# Recognition at the surface of a flavin reductase-like domain: a minibinder case study

The target was a flavin reductase like domain-containing protein from the TACK group of archaea.

Target sequence: MKDTPLRSAGLLFPTVATLATCVDGEGRANIIALGWAMKTSHDPPMVAISVMPSRFSHDLIARSGEFVLAIPTTEMLEELHYCGRHSGRGVDKFEETGLTPVPAKRVRPPLIGECPANLECRVVSRLTTGDHTIFVGEVVVAHVDEAAYDEGRECLDLDRATAVVTHSDEYRAVGDVEAYKLNGEIKPVRS

Starting binder sequence: VKNFADLMAADDQLAEVFEVVEEALEEEESEDDDAELSLELSDGSEYVVTRSDAKFFLKNMPFQ

Structure prediction before any mutation:
């Protein structure tokens, strides 16, 4: 086992890629790509996103108190990549990527129609963590495409909606099922 | 002349910054992570960062 530079510690930690939408006071929407999102509560359901203050979306989220957290798939890597490398300042990312803004039910930022899951969030807390702001959002509406939903397991079906891991310079597909958790045991798919 | 902290905070010209960093790394002949890179944007702004800084930027900043 060896030491690594501390600044690179985050590159030992693979993250699921997400997209977040937000709006300005005039209703103009932006999209930001984030690898720093997590679940923070079951009841009420809450998520957190970590955003640099310099990013265009940061002040939009801070001022509006709302965002939509969307789960992209491997079918939209070019759009995901664009959103991570461009600022929304002076650019309509929905127009540039061809992604479809869909009106949300309870918050102002739009859903992303191509994302199989969208979570409408209201900011309930925020925390400065070094060079980022963590926005904690209560999920007030959860959307899933019927084609990507496993009714029996009540979850997003990752075979039909292949999530993306962003890691270093890589985009990786969340791979095949290796095992199930069954009756307190690991049941491998392959023996 | 701007430094790595300024690069990390870049947003207005984010797409150009990524392109210039990529070009500088591709053109850099040294494998020394402490080697200095000079980055110049189309508006004349200039950054001086290390090879290590530039690699960190490309790997981390798209998803921040």

Every structure and every effect described here was computed by a structural model; the effects are likely, but none has been verified by measurement.

## 1. Aspartate 11 to lysine, glutamine 64 to phenylalanine

The first round made two swaps in binder loops. Asp11 packed on the target's Ser54, Arg55 and Arg89, hydrogen-bonded to Ser87 and formed a salt bridge with Arg89. Gln64, near the C-terminus, packed on the target's Trp36 and Met52, paired with Met52 backbone to backbone, and hydrogen-bonded to His132.

In silico, the two swaps together should greatly lower affinity for the target, so the starting design remained the incumbent. The model found no placement of the variant it could trust, so no new contacts can be read. A likely contributor is charge: lysine 11 would put a positive group where the target already presents arginines.

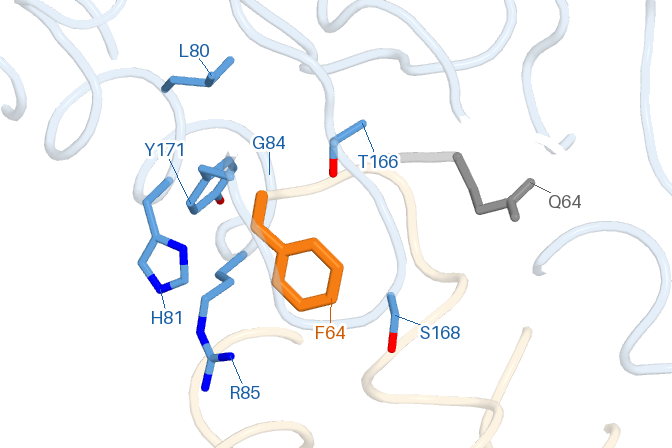
Close-up of glutamine 64 to phenylalanine, laid onto the earlier design's pose, with the old side chain in gray, the new one in orange and target residues including His81, Arg85 and Tyr171 in blue. In every panel, a dashed line is a polar contact in that particular model; the text follows the consensus of the predictions, so the two can differ.

## 2. Phenylalanine 4 to leucine, aspartate 11 to phenylalanine, phenylalanine 63 to leucine

Phe4, in the binder's first helix, packed on the target's Arg7. Asp11 held the arginine-facing role just described. Phe63, in the C-terminal loop, sat among the target's Ala33, Leu34, Gly35, Leu80, Thr166 and Tyr171, with a backbone-to-backbone hydrogen bond to Gly35.

Annotation for the binder: this triple swap was predicted to make it bind the target much worse, and the incumbent stood. Again the modelled pose was too uncertain to interpret. Phenylalanine 11 would give up the negative charge facing Arg89, and leucine 63 would fill less of a largely nonpolar site; either could have contributed, and the round cannot separate them.

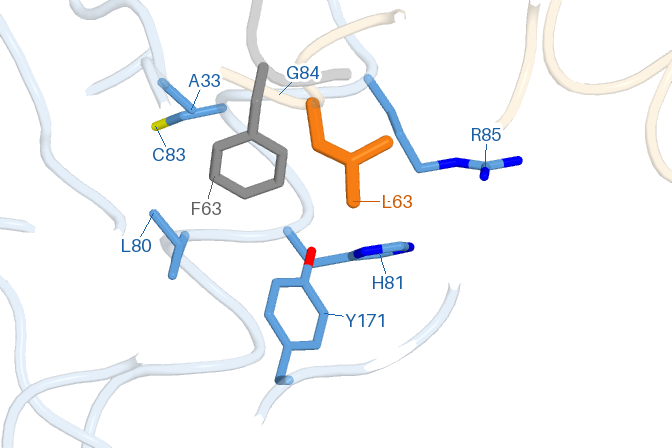
Close-up of phenylalanine 63 to leucine, laid onto the earlier design's pose, with target residues including Ala33, Leu80 and Tyr171.

## 3. Alanine 10 to proline, aspartate 12 to leucine

Both residues lay in the loop between the binder's first two helices. Ala10 gave a backbone hydrogen bond to the target's Arg55, and Asp12 formed a salt bridge with Arg89.

Under this pair of swaps, the binder's predicted affinity moved sharply downward, and the incumbent was kept. No dependable pose emerged. Proline has no backbone N–H to donate, and leucine cannot form a salt bridge, so both changes plausibly removed something useful.

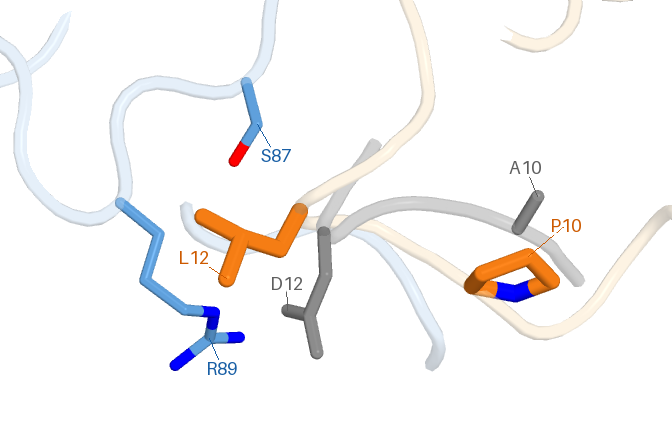
Close-up of alanine 10 to proline and aspartate 12 to leucine, with the target's Ser87 and Arg89.

## 4. Phenylalanine 56 to tyrosine, phenylalanine 63 to valine

Phe56, in the binder's third helix, packed on the target's Arg7. Phe63 still occupied its site around Ala33, Leu34, Leu80, Thr166 and Tyr171.

The pair was evaluated for its effect on binding to the target, and the computed call was unfavorable. The incumbent was unchanged. This time the pose was readable. Tyrosine 56 kept its packing on Arg7 and added a side-chain hydrogen bond to that residue's backbone. Valine 63, however, made only slight contact with Ala33 and Gly84, and the hydrogen bond to Gly35 was gone. The smaller side chain probably left much of the site unfilled.

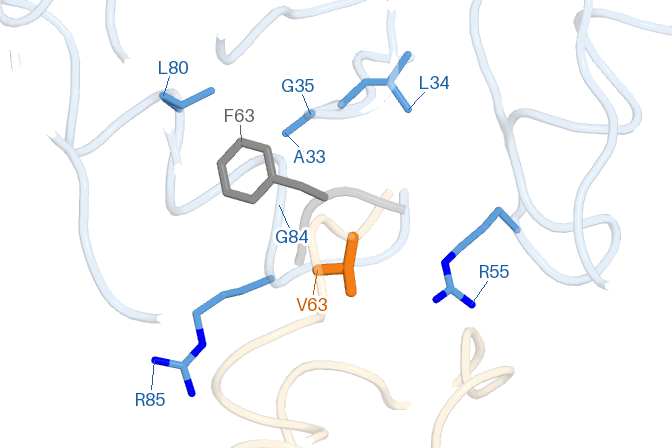
Close-up of phenylalanine 63 to valine, with target residues including Ala33, Leu34, Gly35 and Leu80.

## 5. Alanine 10 to valine, leucine 14 to lysine, proline 62 to isoleucine

Ala10 offered its backbone hydrogen bond to the target's Arg55. Leu14, in the second helix, packed on Arg55, Arg85 and His86. Pro62, in the C-terminal loop, packed on Gly84.

Applied to this binder, the three swaps were predicted to be beneficial for binding the target. All three were carried forward in a new incumbent. Valine 10 kept the backbone bond. Lysine 14 still packed on Arg55 and Arg85, and its side chain hydrogen-bonded to the backbone of Gly84, although its charge sat close to that of Arg55. Isoleucine 62 reached His81 and Arg85 as well as Gly84. The larger nonpolar surface at 62 and the new hydrogen bond at 14 may both have helped, but the round does not rank them. Phe63 lost its bond to Gly35 here, so the gain was not free of cost.

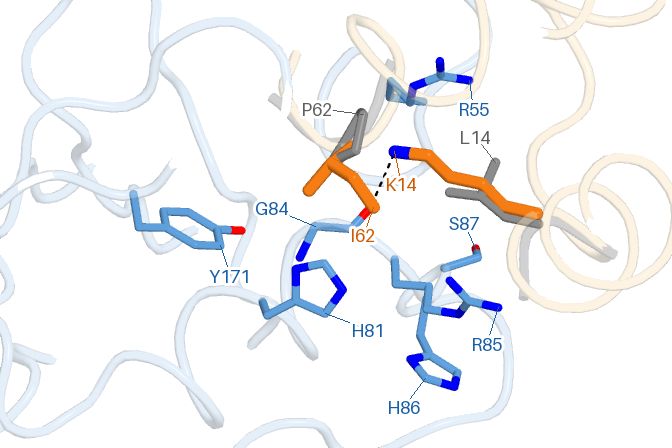
Close-up of leucine 14 to lysine and proline 62 to isoleucine, with target residues including Arg55, His81, Gly84 and Arg85.

## 6. Lysine 14 to methionine, phenylalanine 56 to tyrosine

Lys14 had the contacts just described with Arg55, Arg85 and Gly84 of the target. Phe56 packed on Arg7.

In silico, this double swap should lower affinity for the target, so the incumbent held. Methionine 14 packed on Arg55, Arg85 and His86 but lost the hydrogen bond to Gly84. Tyrosine 56 still packed on Arg7. Elsewhere, Gln64 gave up hydrogen bonds to Ala33, Gly35 and Trp36. Fewer polar contacts are a reasonable explanation, though the share owed to each swap is unknown.

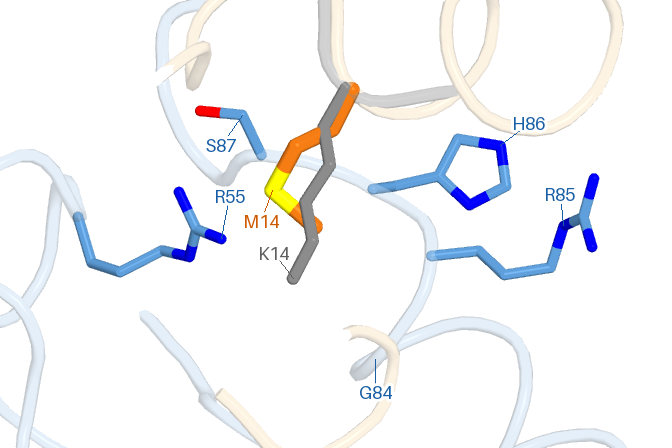
Close-up of lysine 14 to methionine, with the target's Arg55, Gly84, Arg85, His86 and Ser87.

## 7. Glutamate 19 to aspartate, asparagine 60 to threonine

Glu19, in the second helix, made only marginal contact with the target's Arg85. Asn60, at the end of the third helix, was similarly marginal against Leu11.

Annotation for the binder: the two swaps were predicted to make it bind the target better, and both were carried into the new incumbent. Aspartate 19 formed a salt bridge with Arg85, while Glu22 lost its own bridge to that arginine. Threonine 60 now packed on Leu11, where its methyl group probably suits a nonpolar neighbor better than asparagine's amide.

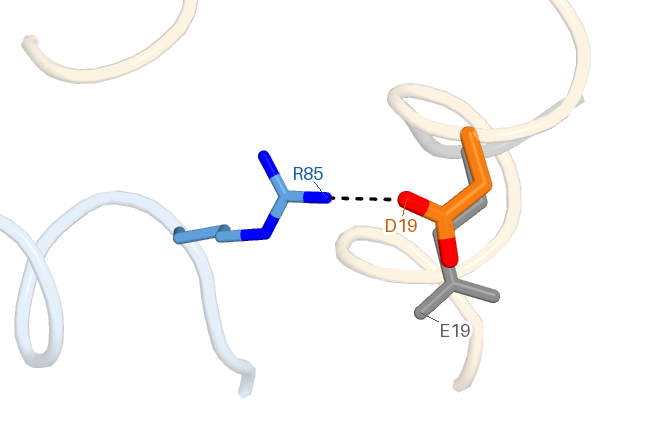
Close-up of glutamate 19 to aspartate, with the target's Arg85.

## 8. Phenylalanine 4 to proline, alanine 15 to valine

In the current incumbent, Phe4 scarcely met the target's Arg7. Ala15, in the second helix, paired backbone to backbone with Arg85 and packed on His86.

Under these swaps, the predicted affinity moved sharply downward, and neither was kept. Proline 4 had no lasting contact with the target. Valine 15 packed on both Arg85 and His86 but lost the backbone hydrogen bond. Its extra bulk may have disturbed a close approach, though proline in a helix could also have done harm.

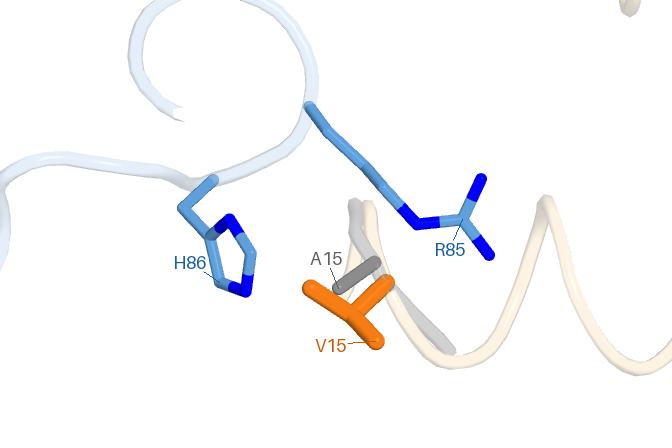
Close-up of alanine 15 to valine, with the target's Arg85 and His86.

## 9. Aspartate 11 to isoleucine, aspartate 53 to glutamate

By now Asp11 made salt bridges with the target's Arg55 and Arg89, and its side chain hydrogen-bonded to Ser87 and to the backbone of the target's Phe56. Asp53, in the third helix, formed a salt bridge with Arg7.

The pair was evaluated for its effect on binding to the target, and the predicted call was strongly unfavorable; the incumbent stayed. Isoleucine 11 packed only on Ser54, and neighboring backbone bonds from Met8, Ala9 and Val10 disappeared. Glutamate 53 kept the bridge to Arg7. The likelier source of trouble was therefore position 11, where a nonpolar side chain cannot answer two arginines.

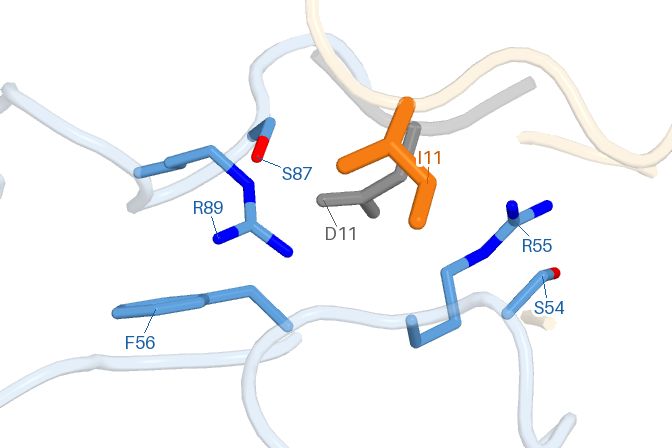
Close-up of aspartate 11 to isoleucine, with the target's Ser54, Arg55, Phe56, Ser87 and Arg89.

## 10. Phenylalanine 56 to leucine, phenylalanine 57 to tyrosine

Both residues lay in the third helix. Phe56 packed on the target's Arg7, while Phe57 had no steady contact with the target.

Applied to this binder, the two swaps were predicted to be beneficial for binding the target, and both entered the new incumbent. Leucine 56 packed on Ser8 and Leu11 instead of Arg7, a plausible nonpolar match with Leu11. Tyrosine 57 remained out of steady contact, so any effect it had is not explained by the interface. Phe63 also regained its backbone bond to Gly35.

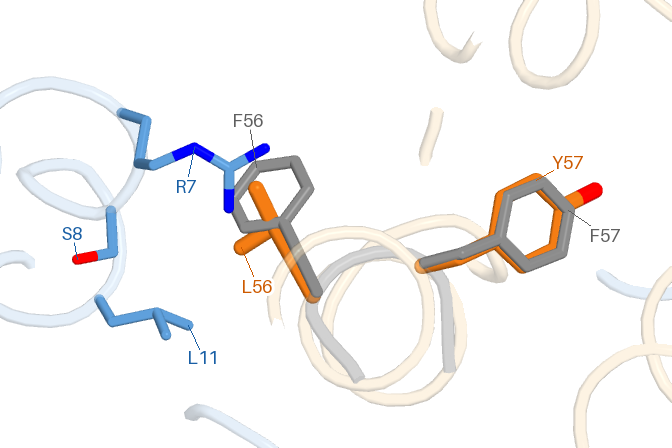
Close-up of phenylalanine 56 to leucine and phenylalanine 57 to tyrosine, with the target's Arg7, Ser8 and Leu11.

## 11. Aspartate 19 to glycine, lysine 59 to isoleucine

Asp19 held its salt bridge with the target's Arg85. Lys59, in the third helix, packed on Leu11 and Ser168.

In silico, the pair should lower affinity for the target, and the incumbent was retained. Glycine 19 hardly met Arg85, although Glu22 took up a salt bridge there. Isoleucine 59 kept Ser168 but lost Leu11. The loss of contact at both positions fits the result without dividing the blame.

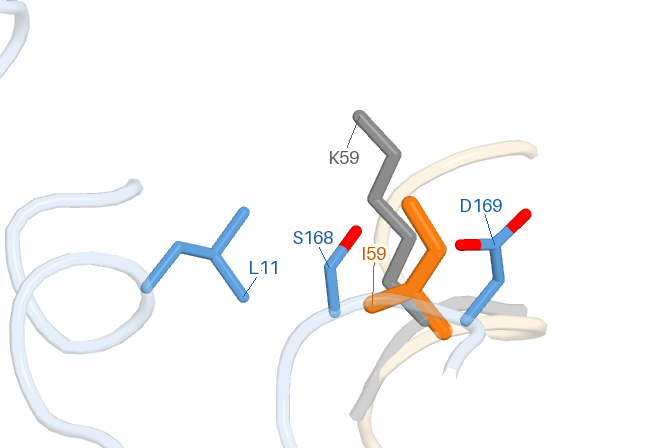
Close-up of lysine 59 to isoleucine, with the target's Leu11, Ser168 and Asp169.

## 12. Phenylalanine 18 to glycine, aspartate 53 to arginine, lysine 59 to tyrosine

Phe18, in the second helix, packed on the target's Arg85. Asp53 bridged to Arg7, and Lys59 packed on Leu11 and Ser168.

Annotation for the binder: the triple swap was predicted to make it bind the target much worse, leaving the incumbent in place. The model gave no reliable pose. Arginine 53 would set like charges against each other at Arg7, a probable contributor among three simultaneous changes.

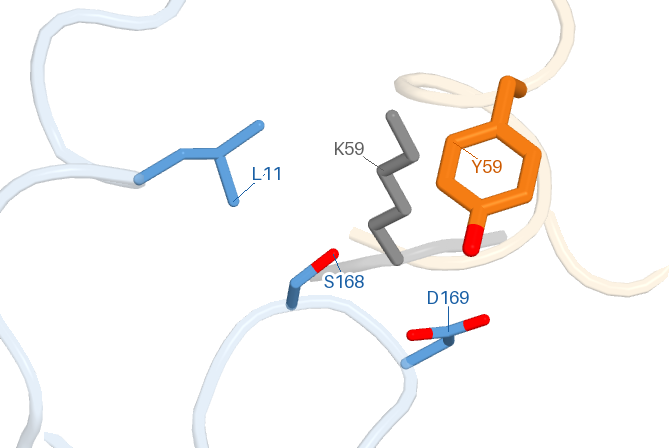
Close-up of lysine 59 to tyrosine, laid onto the earlier design's pose, with the target's Leu11, Ser168 and Asp169.

## 13. Alanine 9 to glutamate, isoleucine 62 to phenylalanine

Ala9, in the first helix, gave a backbone hydrogen bond to the target's Ser54. Ile62 packed on His81, Gly84 and Arg85.

Under these swaps, the predicted affinity moved downward, and the incumbent survived. Yet glutamate 9 kept its backbone bond, and phenylalanine 62 touched the same three residues. Contacts at the swapped positions do not explain the result. Changes elsewhere were mixed: Met8, Lys14 and Leu56 each lost a contact, while Glu22 and Gln64 gained some.

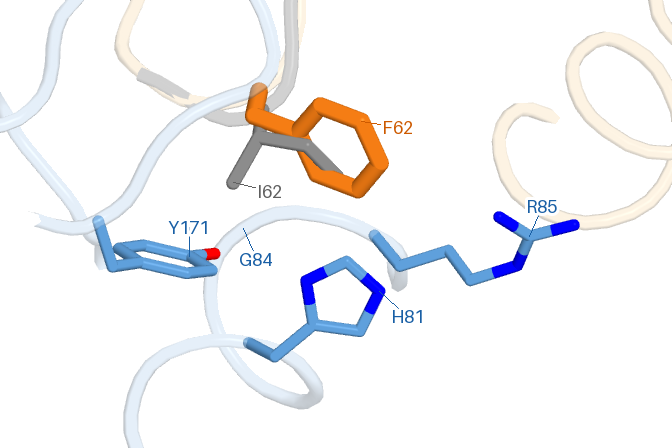
Close-up of isoleucine 62 to phenylalanine, with the target's His81, Gly84, Arg85 and Tyr171.

## 14. Serine 52 to tryptophan, lysine 59 to serine, methionine 61 to glutamate

Ser52, in the third helix, hydrogen-bonded to the target's Arg7. Lys59 packed on Leu11 and Ser168. Met61, in the C-terminal loop, only grazed Met52, Arg55 and Gly84.

The triple swap was evaluated for its effect on binding to the target, and the modelled call was strongly unfavorable, so nothing was carried forward. Tryptophan 52 packed on Arg7 and Ser8 but lost the hydrogen bond. Serine 59, too short to replace lysine's reach, kept Ser168 and lost Leu11. Glutamate 61 remained marginal. Gln64 gained contacts with Met52 and His132, evidently not enough to compensate.

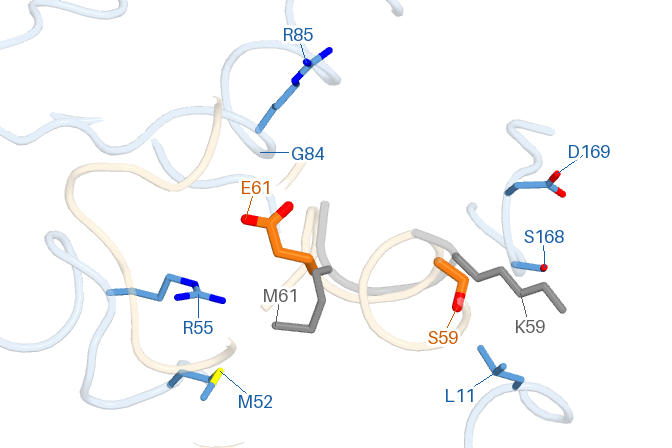
Close-up of lysine 59 to serine and methionine 61 to glutamate, with target residues including Leu11, Met52, Arg55 and Ser168.

## 15. Alanine 15 to asparagine, lysine 59 to isoleucine

Ala15 paired with the backbone of the target's Arg85 and packed on His86. Lys59 again packed on Leu11 and Ser168.

Applied to this binder, the two swaps were predicted to be highly detrimental to binding the target, and the incumbent stayed. No trustworthy pose was available. Asparagine is larger and more polar than alanine, which may not suit the tight contact at 15, but the paired swap prevents a firm assignment.

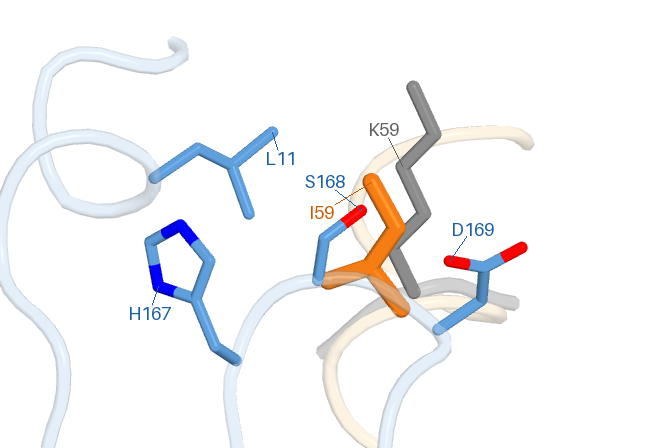
Close-up of lysine 59 to isoleucine, laid onto the earlier design's pose, with the target's Leu11, His167, Ser168 and Asp169.

## What this target wants from a binder

The overall best design was the incumbent set in round 10, predicted to bind far better than the starting design. It carries valine 10, lysine 14, aspartate 19, leucine 56, tyrosine 57, threonine 60 and isoleucine 62.

Final binder sequence: VKNFADLMAVDDQKAEVFDVVEEALEEEESEDDDAELSLELSDGSEYVVTRSDAKLYLKTMIFQ

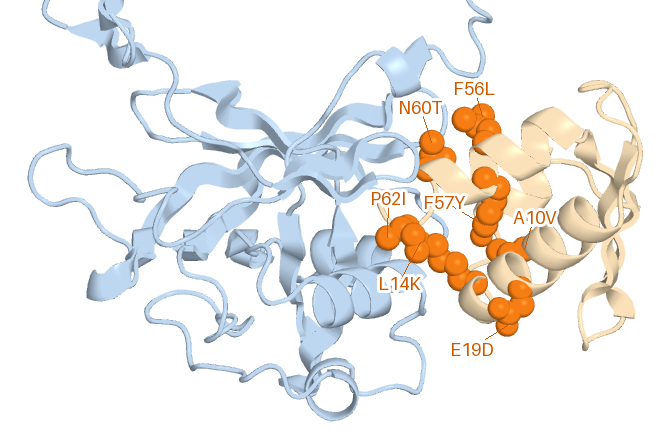
The whole final complex, with the target in pale blue, the binder in pale orange and the side chains that differ from the start shown as orange spheres.

The predictions favor acids against the target's arginines. Asp11 is the clearest case: lysine, phenylalanine and isoleucine all accompanied large predicted losses, though always alongside other swaps. Asp12 faces Arg89, Asp19 faces Arg85 and Asp53 faces Arg7; positive or nonpolar replacements there are best avoided. Lys14 is an exception to the charge pattern, perhaps because its side chain also bonds to the backbone of Gly84.

Position 63 appears to want a full-sized phenylalanine for the site lined by Ala33, Leu34, Leu80, Thr166 and Tyr171; leucine and valine both came with losses. At 62, isoleucine arrived in a favorable set, while proline preceded it and phenylalanine fared worse in company. Leucine 56 and threonine 60 suit the neighborhood of Leu11. Lysine 59 also belongs there: isoleucine, tyrosine and serine all appeared in losing combinations.

Small alanine is favored at 15, where valine and asparagine both coincided with large losses. In the loop at 10, a residue able to keep its backbone hydrogen bond to Arg55 is preferable to proline. Because every round combined swaps, these remain lessons about positions in context, not isolated effects.